# Reading an interface: a minibinder for a YraN family protein

The binder covers an exposed strand, a neighbouring helix and nearby loops of its target, a YraN family protein from Schaalia. All structures and binding effects here come from computation rather than experiment.

Target sequence: MQAQTRRGLGKAGEAFAADLLEESGYQILARNWRAGHNGELDIIAQDDAGTIVICEVKTRVGTLYGTALEAVDPKKLRRLRALAAQWARQYDTSAPIRLDVIALTIPVEYRPQILATSGPIDFDQFKVHVTWVEGVS

Starting 80-residue minibinder: MVEIEVDYPRGASKEAKEVFKEIKKLFRSLDGGVAEFTFDPNDDEPGTLIVVVKSEKDAEKVKKVIKKLSDPSLVKLKYL

Modelled complex:
């Protein structure tokens, strides 16, 4: 899959996840927050109890096989925690912080349409399989 | 772990989406969990909502919300 298409798919996946978070009662505080050269947080949201939720979004085209439980690579989790701490320091927050993962899988039959797209990818026209894991640890 | 599975017939994806969102709101009072669903914009296939929680107590809370918002005969319990 071309790098441009993969970037567009990821951007569309983040937009879908942000909408899902808002529809689920979260307020989006930031998207694609960059910690200089240390990395980037996909979505930072806050629930109505004040908990900061840092949401990693994974988007892929593939089959829908797998369990409802999805493990996060320990090295990736450690990096996300470090970036979350940097967010907390920069914004001087004492709010509780939780890490979530939203995995989005687009069924493989849509791959030709996605590869043929040269502009923005619109997730509203696809089946989207969502696995939302709260509190990865 | 307790897995709760709800099967939705073709044409019920709007109902399933609302249940998914209410379950996510409920998770704020639970000890974490997983919610899984396929959003189908054309609502032309049957769908399954899967919710995994850590205790039977949390599973009963989830089941209560599902039954309030959908046909109770659709609810299945599985153990992981």
């Amino acid at each position: 899959m071309q790098a441009q298409t993969r970037r567009g798919l990821g951007k569309a996946g983040e937009a879908f996840a942000a909408d899902l978070l808002e529809e689920s009662g979260y307020q989006i505080l930031a998207r694609n927050w960059r910690a200089g050269h240390n990395g980037e947080l996909d979505i930072i949201a806050q629930d109505d109890a004040g908990t900061i939720v840092i949401c990693e979004v994974k988007t892929r085209v593939g089959t829908l096989y797998g369990t409802a439980l999805e493990a996060v690579d320990p090295k990736k989790l450690r990096r996300l925690r470090a970036l979350a701490a940097q967010w907390a320091r920069q914004y001087d927050t004492s709010a509780p912080i939780r890490l979530d993962v939203i995995a989005l899988t687009i069924p493989v039959e849509y791959r030709p349409q996605i590869l043929a797209t040269s502009g923005p990818i619109d997730f509203d026209q696809f089946k989207v399989h969502v696995t939302w894991v709260e509190g990865v640890s | 772990m307790v897995e709760i599975e709800v099967d939705y017939p073709r044409g019920a994806s709007k109902e399933a989406k609302e249940v998914f969102k209410e379950i996510k709101k409920l998770f704020r009072s639970l000890d974490g969990g997983v919610a899984e669903f396929t959003f189908d914009p054309n609502d032309d296939e049957p769908g399954t909502l899967i919710v995994v929680v850590k205790s039977e107590k949390d599973a009963e809370k989830v089941k209560k919300v599902i039954k309030k918002l959908s046909d109770p005969s659709l609810v299945k319990l599985k153990y992981l």

The binder's second strand pairs with the target's backbone from Val128 to Glu134, while its first helix lies against target Leu20, Glu23 and Trp132. Each trial modifies the incumbent, the best design so far.

## Trial 1: G33L/A35L/F37H

Binder Gly33, Ala35 and Phe37 make backbone hydrogen bonds to target Glu134, Trp132 and Val130, respectively. Is this variant expected to bind worse?

Prediction: No, better, and it becomes the incumbent. Those bonds persist, and binder Lys24 gains contact with target Ser24 and Tyr26 while nearing Arg98. Leucine may suit an extended backbone better than glycine or alanine, but no substitution can take individual credit.

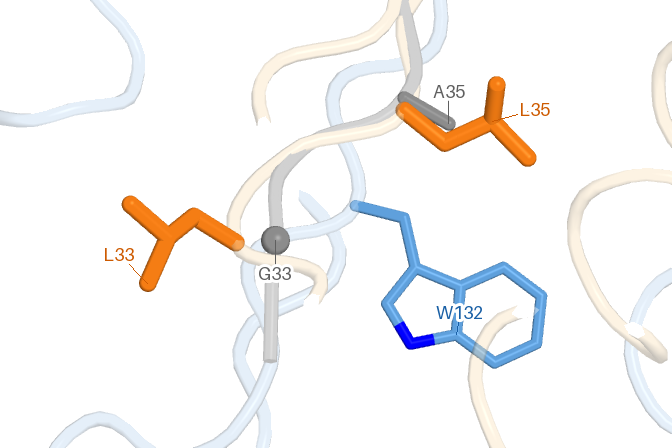
G33L and A35L near target Trp132, with old side chains gray, new ones orange and target residues blue. These views use one predicted model apiece and draw its polar contacts as dashes; the text goes by what most predictions agree on, which may be fewer bonds.

## Trial 2: K21R/L35F

Binder Lys21 rests against target Glu23, and binder Leu35 pairs with target Trp132. Which way does predicted affinity move?

Prediction: Sharply downward. The arginine only grazes Glu23, and binder Glu36 loses a hydrogen bond to target Thr131. The phenylalanine keeps the backbone pairing, though its bulk may disturb the fit.

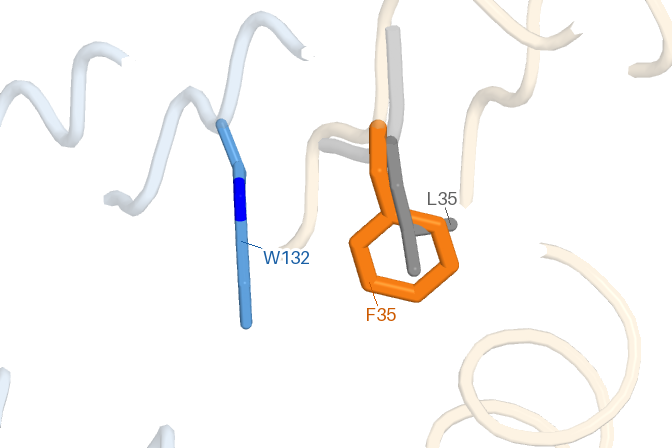
L35F beside target Trp132.

## Trial 3: L26Q/V34I

Binder Leu26 has no lasting target contact, while binder Val34 touches target Leu69. True or false: L26Q/V34I strengthens modelled binding.

Prediction: True, and both substitutions carry forward. Binder Ile34 reaches target Ala68, Leu69 and Val133, so its extra carbon may fill this hydrophobic patch better. The glutamine stays off the interface but could contribute indirectly.

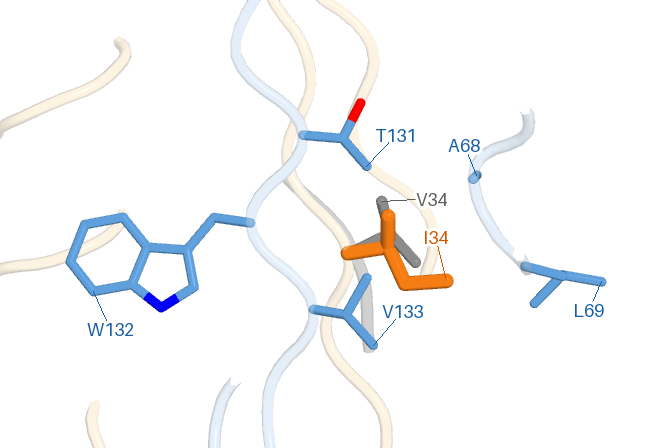
V34I among target Ala68, Leu69 and Val133.

## Trial 4: F20L/I34R

Binder Phe20 lies on target Leu20, Val130 and Trp132, and binder Ile34 occupies the patch just described. Would F20L/I34R hurt predicted binding?

Prediction: Yes, badly. The leucine makes no steady contact, and the arginine meets target Leu69, Val133 and Gly135 in a shifted pose. Losing the ring and placing charge on a hydrophobic patch may both contribute.

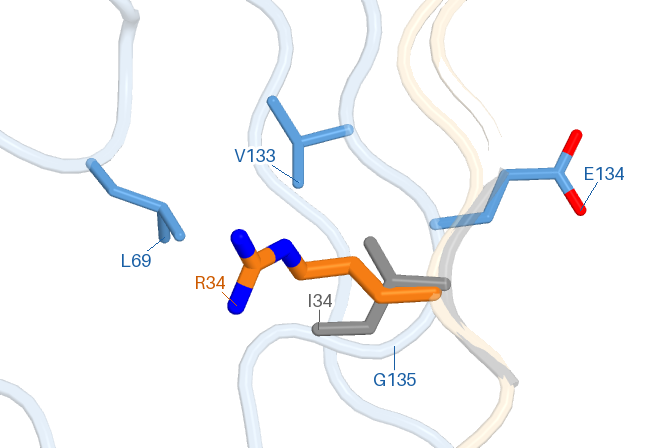
I34R near target Leu69, Val133 and Gly135, with the old binder laid onto the new pose.

## Trial 5: K24Y/L35Y

Binder Lys24 touches target Ser24, Tyr26 and Trp132 and forms a salt bridge with Glu134. Binder Leu35 contributes backbone pairing. Is the double tyrosine variant expected to bind worse?

Prediction: Yes, far worse. The binder cannot be placed reliably, so no contacts are available to explain the result.

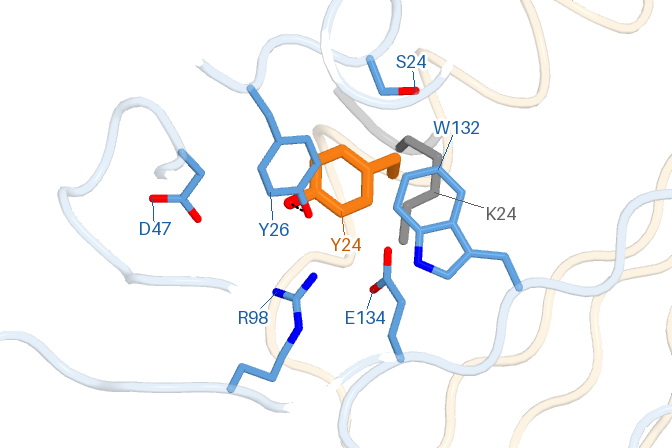
K24Y with target Ser24, Tyr26, Trp132 and Glu134.

## Trial 6: R28K/L35I/F39L

Binder Arg28 hydrogen-bonds to the backbone of target Ser24 and Gly25 and forms a salt bridge with Asp48. On the binder's strand, Leu35 pairs with target Trp132, and Phe39 covers target Phe16, Leu20 and Val130. Where does computed affinity go?

Prediction: Far downward. The lysine retains the salt bridge but drops those hydrogen bonds, the isoleucine preserves the pairing, and the new leucine misses target Leu20. Chemically similar side chains apparently need not be interchangeable.

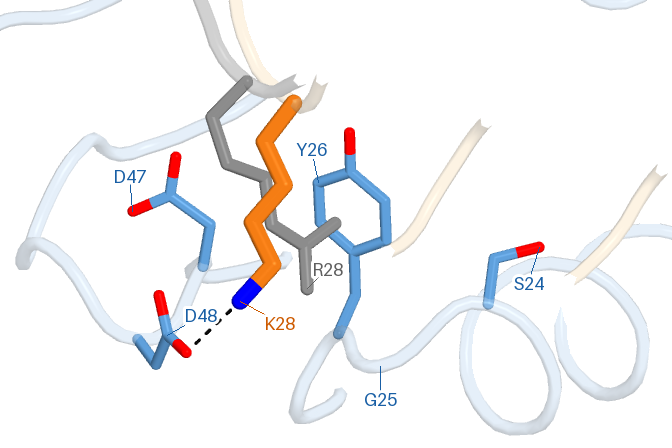
R28K near target Ser24, Gly25 and Asp48.

## Trial 7: F20I/F39M

Binder Phe20 and Phe39 both touch target Leu20 and Val130. True or false: F20I/F39M improves predicted binding.

Prediction: False; it becomes much weaker. The isoleucine finds no stable contact, and the methionine keeps target Phe16 but loses Leu20 and Val130. This surface seems to need ring-shaped coverage as well as hydrophobicity.

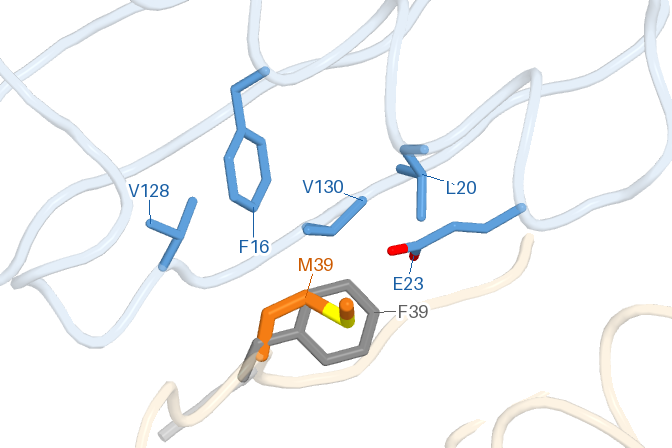
F39M near target Phe16, Leu20 and Val130.

## Trial 8: I34H/L35Y/F39E

Binder Ile34 and Phe39 cover hydrophobic patches around target Leu69 and Phe16, with binder Leu35 paired between them. Would these substitutions hurt modelled binding?

Prediction: Yes, greatly. The histidine leaves target Ala68 and Leu69, while the glutamate loses target Leu20 and Val130 and approaches negatively charged Glu23. Lost packing and repulsion probably outweigh the tyrosine's new contact with target Glu134.

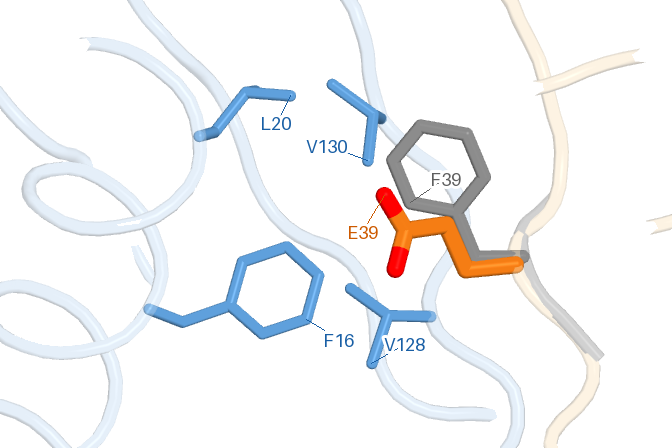
F39E near target Phe16, Leu20 and Val130.

## Trial 9: K24I/E36H

Binder Lys24 sits near both Glu134 and Arg98 of the target. Binder Glu36 hydrogen-bonds to target His129 and the backbone of Ala68. Is this variant expected to bind worse?

Prediction: Yes, worse. The isoleucine retains packing and removes the like-charge encounter with Arg98, but forfeits the Glu134 salt bridge. The histidine bonds to target Val130 and Thr131 instead, which may not repay the lost polar contacts.

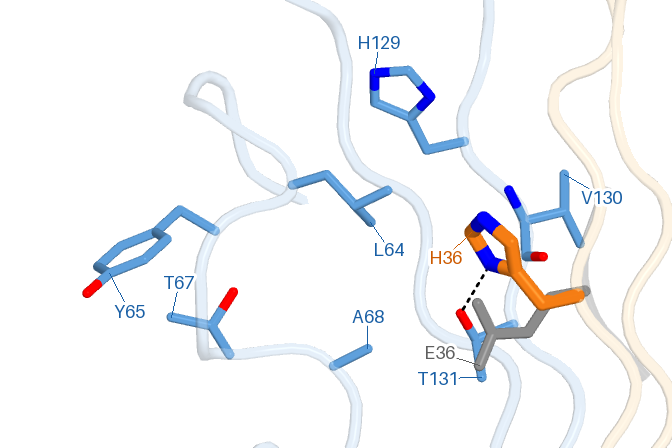
E36H among target Ala68, His129, Val130 and Thr131.

## Trial 10: K24I/L35Y

Binder Lys24 and Leu35 both engage target Trp132, through side chain and backbone respectively. Which way does K24I/L35Y move predicted affinity?

Prediction: Steeply downward. The isoleucine lacks lysine's contacts with target Tyr26 and Glu134. The tyrosine settles against target Trp132 and Glu134 while binder Phe20 loses Trp132, suggesting that the rings compete for space.

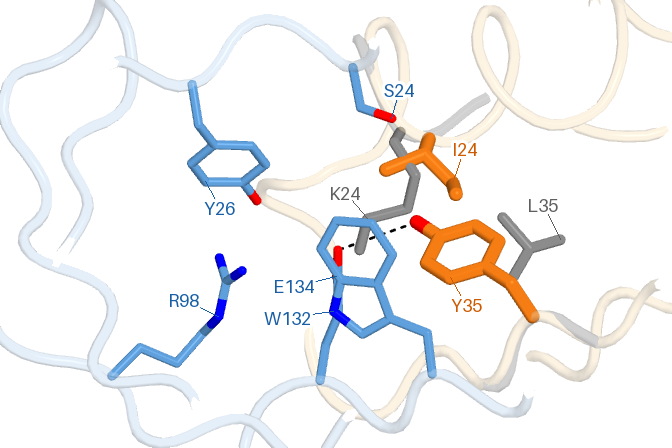
K24I and L35Y around target Tyr26, Trp132 and Glu134.

## Trial 11: F20M/L33E

Binder Phe20 covers target Leu20, Val130 and Trp132, and binder Leu33 rests on target Glu134. True or false: F20M/L33E strengthens computed binding.

Prediction: False; it is far weaker, and no dependable pose emerges. Ring loss and repulsion between glutamates are plausible causes, though there are no contacts to confirm either.

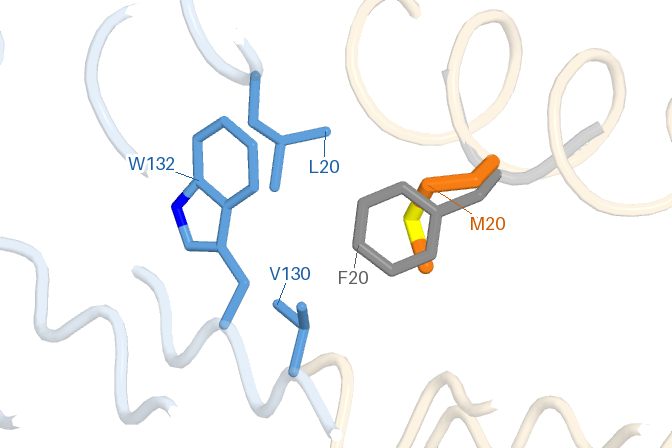
F20M near target Leu20, Val130 and Trp132, with the variant laid onto the earlier design's pose.

## Trial 12: K24Q/K25R

Binder Lys24 forms its salt bridge with target Glu134 close to target Arg98, while binder Lys25 only brushes target Ser24. Would K24Q/K25R hurt predicted binding?

Prediction: No, it should help, and this variant becomes the incumbent. Binder Gln24 hydrogen-bonds to target Tyr26 and Glu134, and binder Lys21 gains target Leu20 and a salt bridge with Glu23. Glutamine plausibly relieves repulsion while keeping polar bonds that isoleucine cannot make. The new arginine still only brushes Ser24, but its contribution cannot be separated.

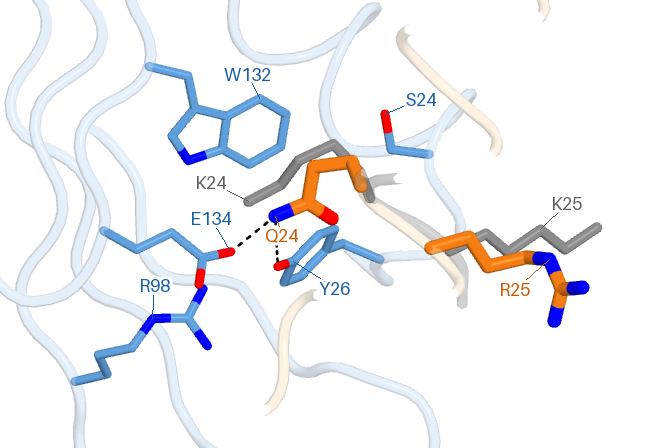
K24Q and K25R near target Ser24, Tyr26, Arg98 and Glu134.

## Trial 13: K21N/R28Y

Binder Lys21 and Arg28 form salt bridges with target Glu23 and Asp48, respectively. Is this variant expected to bind worse?

Prediction: Yes, much worse. The asparagine still touches Glu23 and the tyrosine hydrogen-bonds to Asp48, but neutral contacts appear to be poor replacements for charge pairing here.

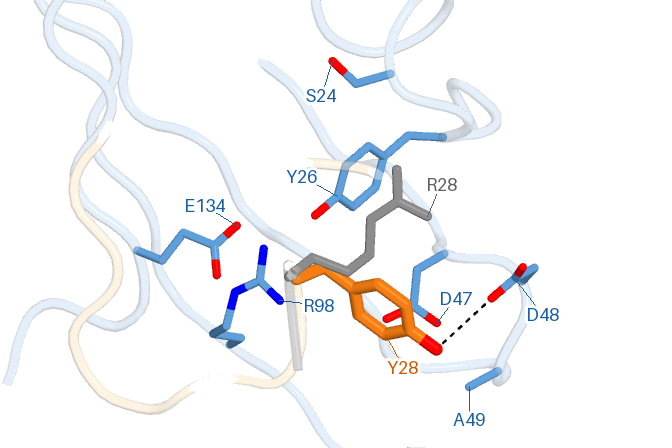
R28Y near target Asp47, Asp48 and Arg98.

## Trial 14: M1P/F39D

Binder Met1 has no persistent target contact, while binder Phe39 covers target Phe16, Leu20 and Val130. Where does modelled affinity move?

Prediction: Downward. The aspartate keeps target Phe16 and the backbone bond to Val128 but loses Leu20 and Val130. A short, charged side chain probably suits this hydrophobic surface poorly.

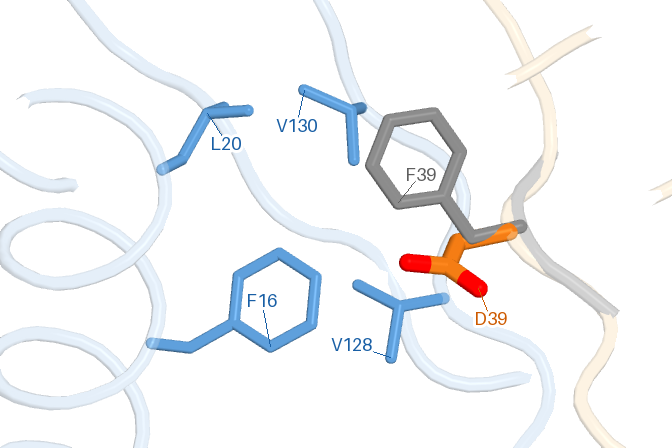
F39D near target Phe16, Leu20, Val128 and Val130.

## Trial 15: F20Y/L33I/D40E

Binder Phe20 sits on the patch around target Trp132, and binder Leu33 and Asp40 touch target Glu134 and Lys127, respectively. True or false: these substitutions strengthen predicted binding.

Prediction: False; it weakens greatly. The tyrosine hardly reaches Trp132, the isoleucine only grazes Glu134, and the glutamate keeps Lys127. The hydrophobic site may not accommodate an added hydroxyl.

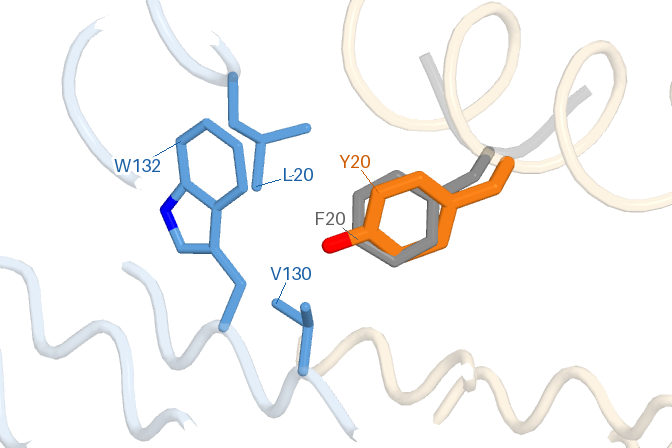
F20Y beside target Leu20, Val130 and Trp132.

## Trial 16: K17S/R28V/D40N

Binder Lys17 and Arg28 form salt bridges with target Glu23 and Asp48, and binder Asp40 touches target Lys127. Would these substitutions hurt computed binding?

Prediction: Yes, severely. Those bridges vanish, as does the hydrogen bond to target Ser24. The asparagine adds contact with target Phe126, apparently too little to compensate.

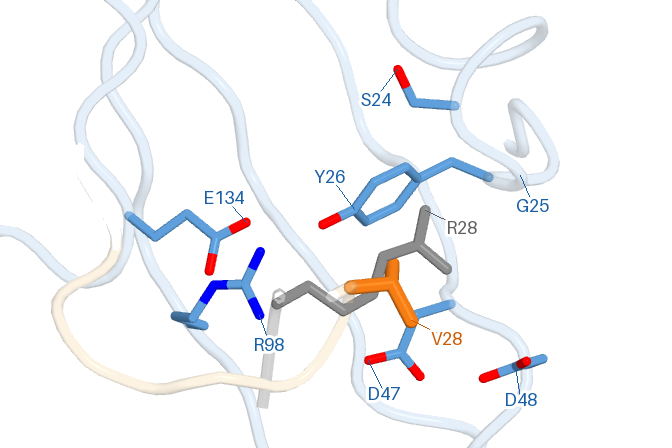
R28V near target Ser24, Tyr26, Asp47 and Asp48.

## What this target wants

The best design combines G33L/A35L/F37H, L26Q/V34I and K24Q/K25R. It is predicted to bind far better than the start, with a confidently modelled interface.

Final sequence: MVEIEVDYPRGASKEAKEVFKEIQRQFRSLDGLILEHTFDPNDDEPGTLIVVVKSEKDAEKVKKVIKKLSDPSLVKLKYL

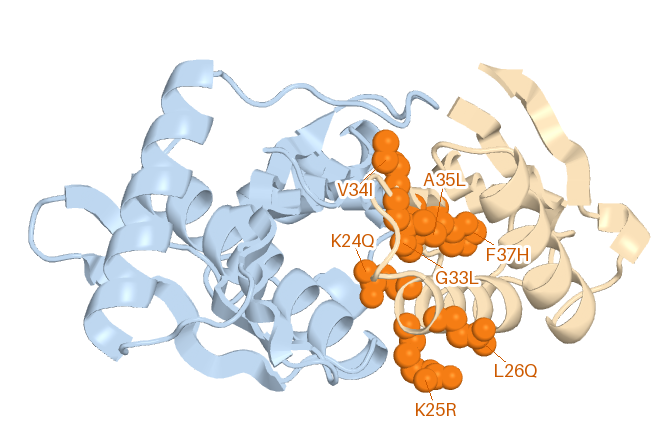
The final complex, with the target pale blue, the binder pale orange and side chains that differ from the start as orange spheres.

The predictions favor a binder strand paired along target Val128 to Glu134, with phenylalanines at binder positions 20 and 39 covering the adjacent hydrophobic surface. On the binder they also favor isoleucine at 34, leucines at 33 and 35, a neutral hydrogen-bonding glutamine at 24, and Lys17, Lys21 and Arg28 facing the target's acidic residues.

They disfavor smaller or more polar replacements for those phenylalanines, aromatic rings at binder position 35, polar side chains at 34, isoleucine or tyrosine at 24, and replacing Arg28, even with lysine. Because every trial combines substitutions, these individual preferences remain inferences.